# Designing a minibinder against RsfS

The target is ribosomal silencing factor RsfS: MTASAEARETALIAAQAAADKLATDVSILDVSDRLAITDAFVLTSAPNERQVQSIVDAVEESLREHGVKPVRREGVAEGRWVLLDFVDVVVHVQHTEERAYYALERLWKDCPVIPFTDRDAPPAASAPAPSSDDASDDDRTADAAVDAGPGETDR

The starting binder: SKEEEFEEYVRELRRQGVDEKLIERLIEKFRRNPEILFLVRILMVLIEKGLSLEGIEEFIEIIIESQ

In silico complex, binder last:
């Protein structure tokens, strides 16, 4: 059994909202073989309670803009371990030092991963690619004393 | 009270068919560390979502092994 397309979309929106608030260790797990009602878990963490709450708020707002509301929230008052239940998707936002987070992760360690890429992640330095770049040629880099260069410019 | 809440969860674990020896270990863990009640609340959510008996017992073992 695999997570539905709708659950995957909801999970990706939630993961991006968390990443926009600088959550760490953002991942999405397909739990549809372990749970009957929920297809995906979004796991996130943050180093302090204020950031945990900021992530919770961002996730709820982003999903509300897509017509999805939680049916249950657990742990919000303490701000150290929060579960947001959107029925086919569950979002965990946990303080990085919380032991409950690590215990829960062990339960899911064999579940498949749904790929997520933060749209704002920095691009890798281009060690090659393509050139194209855009904008370089011979005279201009003279500025580049470094230049003398071979194509070291891109090492 | 927290004790009454925990007793209700134990009754639910018995209804799910959890091994009684494992339940006894969970009860002892709760007596020593009542703060694990939050983990048991998580387990109740997962049971509502259809976690299998094998998964339920696996999570209970994780709780028992926790600090």
């Amino acid at each position: 059994m695999t997570a539905s397309a709708e659950a995957r979309e909801t999970a990706l929106i939630a993961a991006q909202a968390a990443a926009d608030k600088l959550a760490t260790d953002v991942s999405i797990l397909d739990v549809s073989d372990r749970l009957a009602i929920t297809d995906a878990f979004v796991l996130t963490s943050a180093p302090n309670e204020r950031q945990v709450q900021s992530i919770v708020d961002a996730v709820e707002e982003s999903l509300r803009e897509h017509g999805v509301k939680p049916v249950r929230r657990e742990g919000v008052a303490e701000g150290r371990w929060v579960l947001l239940d959107f029925v086919d998707v569950v979002v965990h936002v946990q303080h990085t030092e919380e032991r409950a987070y690590y215990a829960l992760e062990r339960l899911w360690k064999d579940c498949p991963v749904i790929p997520f890429t933060d749209r704002d992640a920095p691009p890798a330095a281009s060690a090659p690619a393509p050139s194209s770049d855009d904008a370089s040629d011979d005279d201009r880099t003279a500025d580049a004393a470094v230049d003398a260069g071979p194509g070291e410019t891109d090492r | 009270s927290k004790e009454e809440e925990f007793e209700e969860y134990v009754r639910e674990l018995r209804r799910q068919g959890v091994d009684e020896k494992l339940i006894e270990r969970l009860i002892e863990k709760f007596r020593r560390n009542p703060e694990i009640l939050f983990l048991v609340r998580i387990l109740m959510v997962l049971i509502e979502k259809g976690l299998s008996l094998e998964g339920i017992e696996e999570f209970i073992e994780i709780i028992i092994e926790s600090q």

All structures and binding effects described here are computed, and however plausible, none has been measured.

## V45T and K49I

What do V45T and K49I, both in helix 3, do to the starting binder?

Predicted affinity decreases. Binder K49 forms a salt bridge with target D85 and hydrogen bonds with target T38 and the V87 backbone. Isoleucine cannot, and a new hydrogen bond from T45 to target E74 apparently fails to compensate. The starting design remains the current lead.

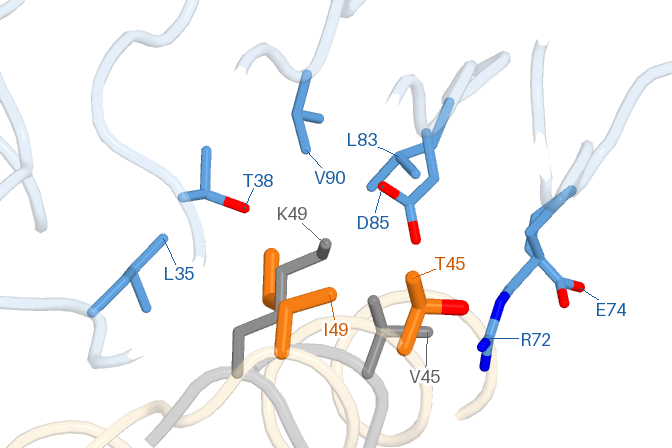
K49I and V45T, with old side chains gray, new ones orange, and target residues including T38, E74 and D85 blue. The close-ups each come from a single predicted structure, whose polar contacts are dashed; the text follows the consensus of the predictions, so the two can differ.

## K49I and G55Y

How does K49I fare alongside G55Y in helix 4?

This pair is expected to hurt. Y55 packs against and hydrogen-bonds to target R34, but I49 retains only a contact with target L35. Losing the lysine's polar network probably outweighs the gain.

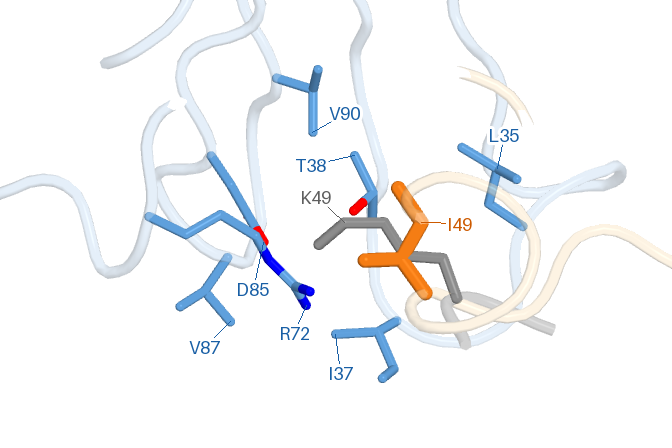
K49I among target L35, T38, D85 and V87.

## R11E and Q67N

Do R11E in helix 1 and Q67N at the C-terminus matter?

Predicted binding is essentially unchanged, and neither is kept. Binder position 11 has no lasting target contact either way, while position 67 trades target R99 for Y101.

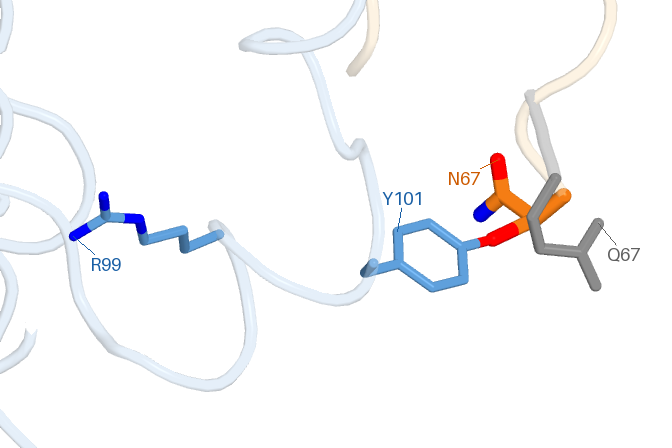
Q67N beside target R99 and Y101.

## K49I and G50L

What if K49I accompanies G50L in the adjoining loop?

The mutant is predicted to be severely damaging. It cannot be placed reliably on the target, so contacts offer no explanation. Binder G50 only grazes target R34, L35 and A36, but may allow a turn that larger residues resist.

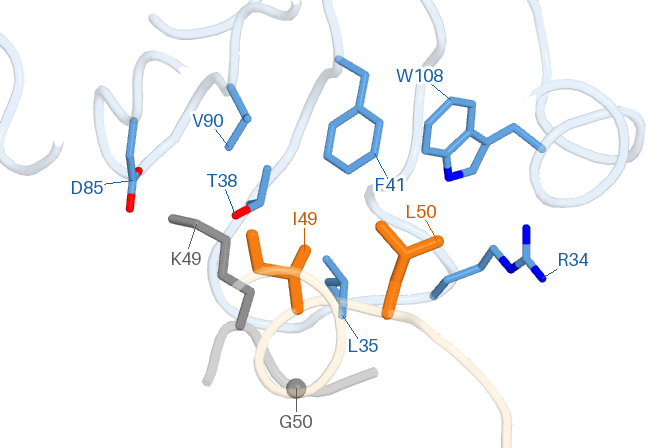
K49I and G50L with target R34, L35 and D85.

## G55E and F59G

How does the binder respond to G55E and F59G in helix 4?

Together they are predicted to be tolerated, and the current lead stands. Removing the ring gives up most packing against target L104 and L107, while E55 gains a salt bridge to target R34. These effects may cancel.

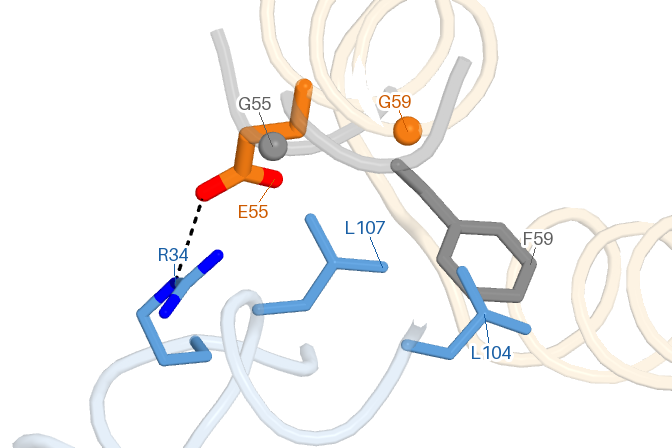
F59G and G55E near target R34, L104 and L107.

## L46K and K49Y

What follows when L46K and K49Y relocate the lysine along helix 3?

Predicted binding is reduced. The binder docks differently: K46 leaves target W108 and takes over the bonds to D85 and V87, while Y49 meets target V71. Reaching those partners from another position appears insufficient.

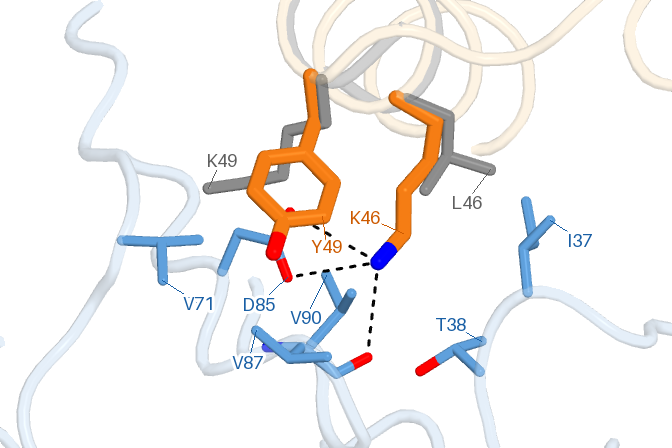
K49Y and L46K near target V71, D85 and V87, with the old binder overlaid on the new pose.

## K49M and E58L

What is the effect of replacing charged side chains through K49M and E58L?

It is predicted to be harmful. M49 rests against target L35, D85 and V90, and L58 against target R106 and L107. Methionine resembles lysine in length but cannot pair with the charge of D85, a likely cost.

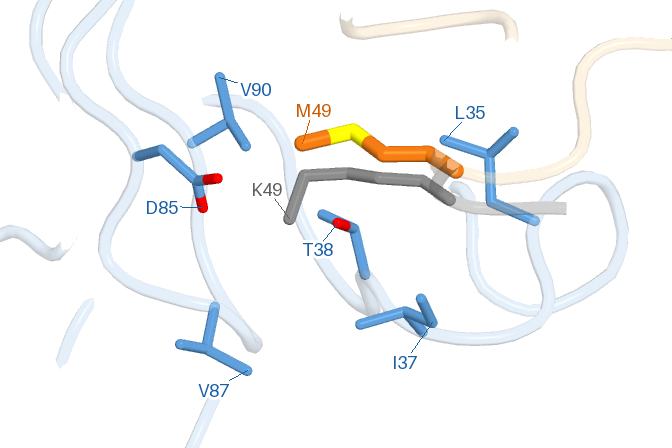
K49M among target L35, D85 and V90.

## G50I and E58W

How do G50I in the loop and E58W in helix 4 perform?

Predicted affinity decreases sharply, and no dependable binding arrangement emerges. The resemblance to the G50L mutant suggests that the loop needs glycine, though neither mutant changes it alone.

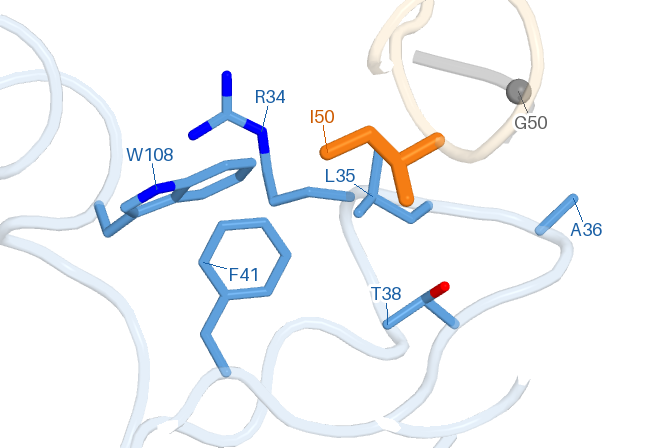
G50I near target R34, L35 and A36, with the mutant overlaid on the earlier design's pose.

## G55S and F59V

Does combining G55S with F59V make a difference?

The pair is predicted to be harmless but no better, and is not retained. S55, like glycine, merely brushes target L107. V59 loses target L104 but holds L107, suggesting that the ring is dispensable.

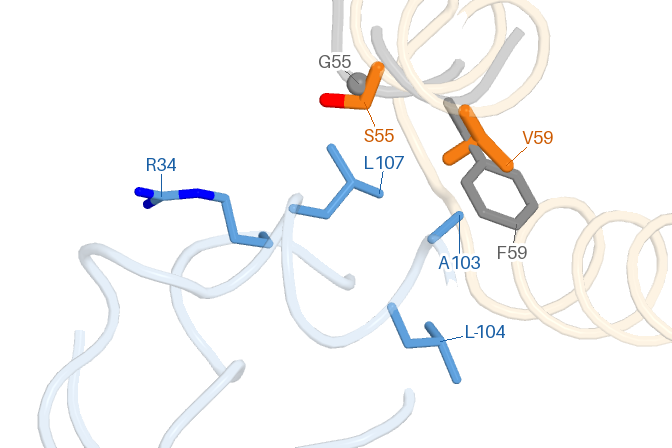
F59V and G55S beside target L104 and L107.

## V45I and Q67N

What happens when V45I joins Q67N?

Predicted binding is improved, making this mutant the current lead. The longer I45 lies against target R72 and E74 rather than R72 and L83, and N67 makes a backbone hydrogen bond to target Y101. Binder E58 also gains a salt bridge to target K109. The earlier neutral result with Q67N hints at I45, without isolating it.

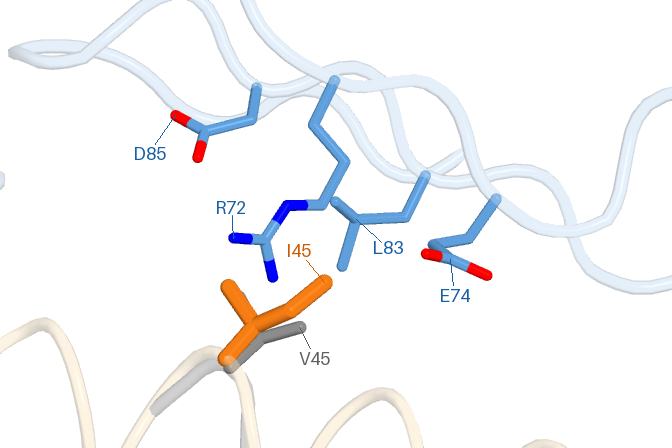
V45I with target R72, E74 and L83.

## Y9A, F38K and S66Y

How do Y9A, F38K and S66Y affect the current lead?

They are predicted to be advantageous, and all are carried forward. In helix 3, K38 preserves packing against target W81 and adds a salt bridge to E98, using both lysine's hydrocarbon stem and its charged tip. Binder tail position 66 moves from target Y101 and Y102 to R99, N67 loses target Y101, and position 9 stays off the interface. The new charge pair may contribute, but the substitutions cannot be separated.

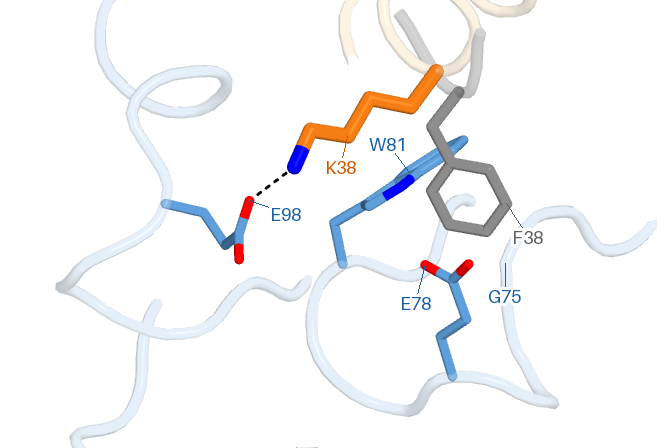
F38K beside target W81 and E98.

## K38I and K49R

What comes of exchanging these lysines through K38I and K49R?

The exchange is expected to hurt. I38 still touches target W81 but forfeits the E98 salt bridge. R49 preserves lysine's polar bonds, yet brings positive charge close to target R72. Either could be responsible.

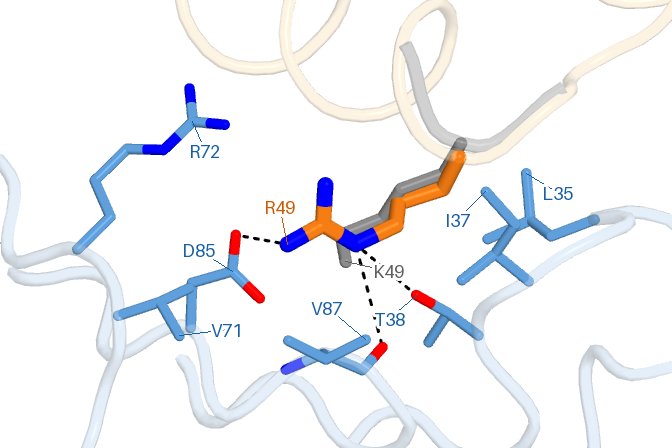
K49R among target T38, R72 and D85.

## I45V and L46I

Do the conservative substitutions I45V and L46I change anything?

Predicted affinity decreases. Binder L46 contacts target L35, F41 and W108, whereas I46 reaches only F41. V45 loses target L83, and K49 loses its hydrogen bond to target T38. Shape seems to matter here as well as hydrophobicity.

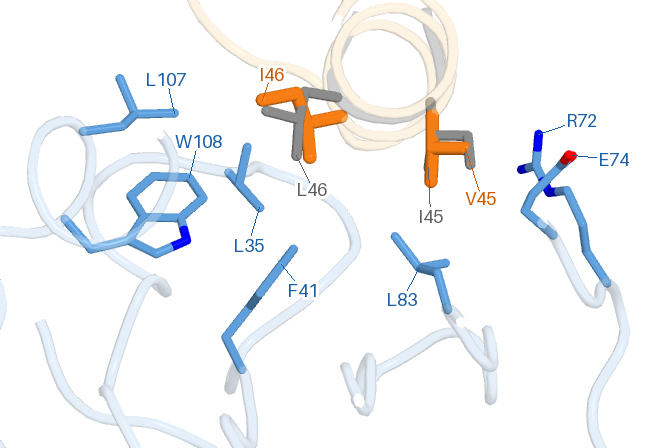
L46I and I45V with target L35, F41, L83 and W108.

## F59V and Y66S

What results from F59V together with the reversion Y66S?

The combination is predicted to be helpful and becomes the current lead. V59 gives up target A103 but keeps L107, and S66 returns to target Y101 and Y102. Binder L39 now meets target W81 and Y102, and binder I62 meets target L104, so smaller side chains may let neighbors settle better.

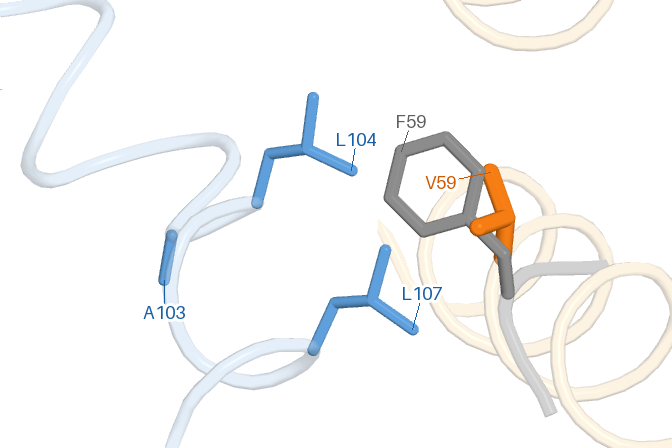
F59V near target A103, L104 and L107.

## I45T, L46V and E48R

How does helix 3 respond to I45T, L46V and E48R?

Predicted binding is greatly reduced. Binder E48 forms a salt bridge with target R72, which arginine replaces with a probably repulsive pairing. T45 shifts from target R72 and E74 to L83, V46 keeps its partners, and K49 loses its hydrogen bond to target T38.

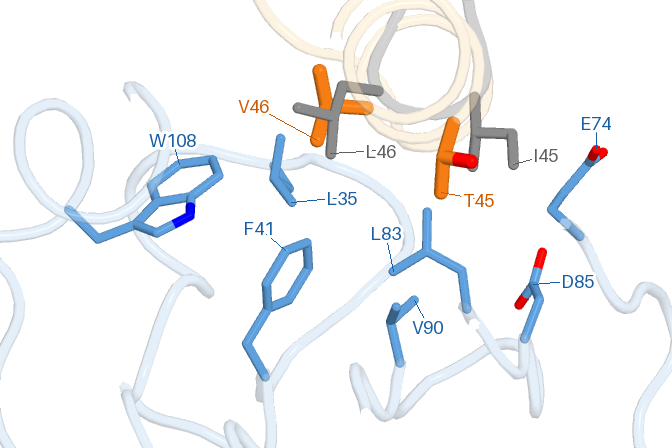
L46V and I45T with target F41, E74, L83 and W108.

## E48P and L51N

What about E48P with the loop substitution L51N?

This mutant is predicted to be very harmful. P48 abandons the salt bridge to target R72 and may distort helix 3. N51 still touches target L35, but a polar amide is presumably a poorer match than leucine.

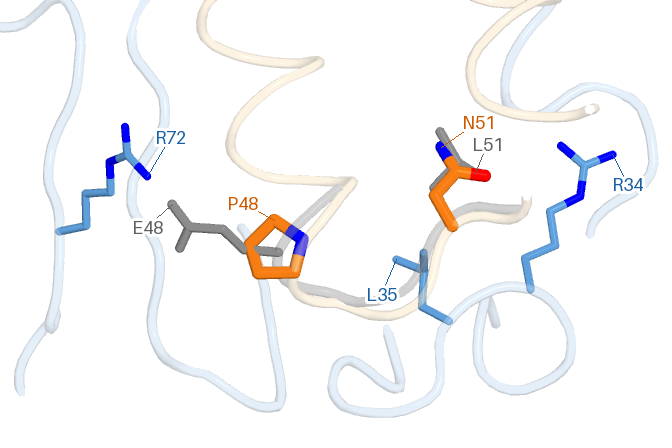
L51N and E48P near target L35 and R72.

## I42L and E48G

Where do I42L and E48G leave the design?

They are predicted to be damaging. Binder I42 spans target W81, L83 and L104, while L42 holds only W81. G48 cannot pair with target R72, and glycine tends to loosen helices, so both substitutions may contribute.

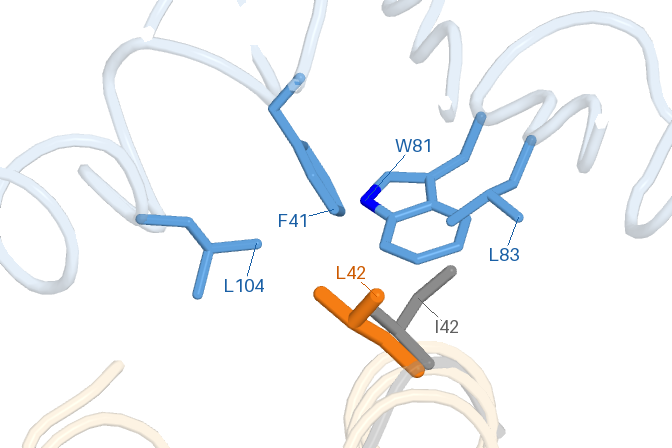
I42L among target W81, L83 and L104.

## L46F, G55Y and E65V

What is the net effect of L46F, G55Y and E65V?

Predicted affinity decreases steeply. The bulkier F46 keeps target F41 and W108 but loses L35, and V65 surrenders a salt bridge from helix 4 to target R106. Packing of Y55 against target R34 and L107 apparently cannot make up the difference.

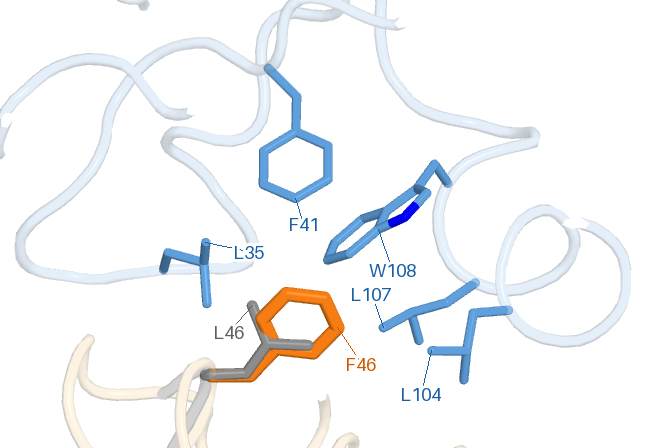
L46F beside target L35, F41 and W108.

## What the predictions favor

The best design comes from the F59V and Y66S mutant: SKEEEFEEAVRELRRQGVDEKLIERLIEKFRRNPEILKLVRILMILIEKGLSLEGIEEVIEIIIESN

It differs from the start by Y9A, F38K, V45I, F59V and Q67N. Its predicted binding is greatly improved, with a confidently modelled interface.

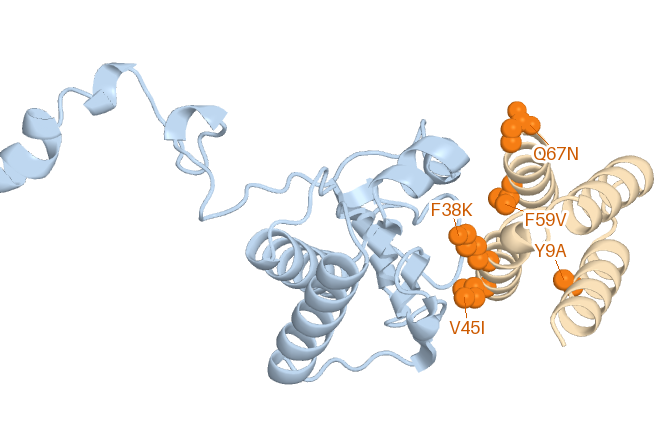
The final complex, with the target pale blue, the binder pale orange and side chains changed from the start as orange spheres.

The predictions favor an interface built on binder helix 3, with lysine at 49 bonding to target D85, T38 and the V87 backbone. They prefer closely fitting aliphatic residues nearby: I42 against target W81, L83 and L104, I45 against target R72 and E74, and L46 against target L35, F41 and W108. Complementary charges surround them, pairing binder K38, E48 and E65 with target E98, R72 and R106, respectively. In helix 4, V59 and I62 cover target L107 without needing an aromatic ring.

The predictions argue against replacing binder K49, enlarging G50, reshaping L46 or removing the negative charge at 48. Every such mutant has reduced predicted binding, although each also carries other substitutions.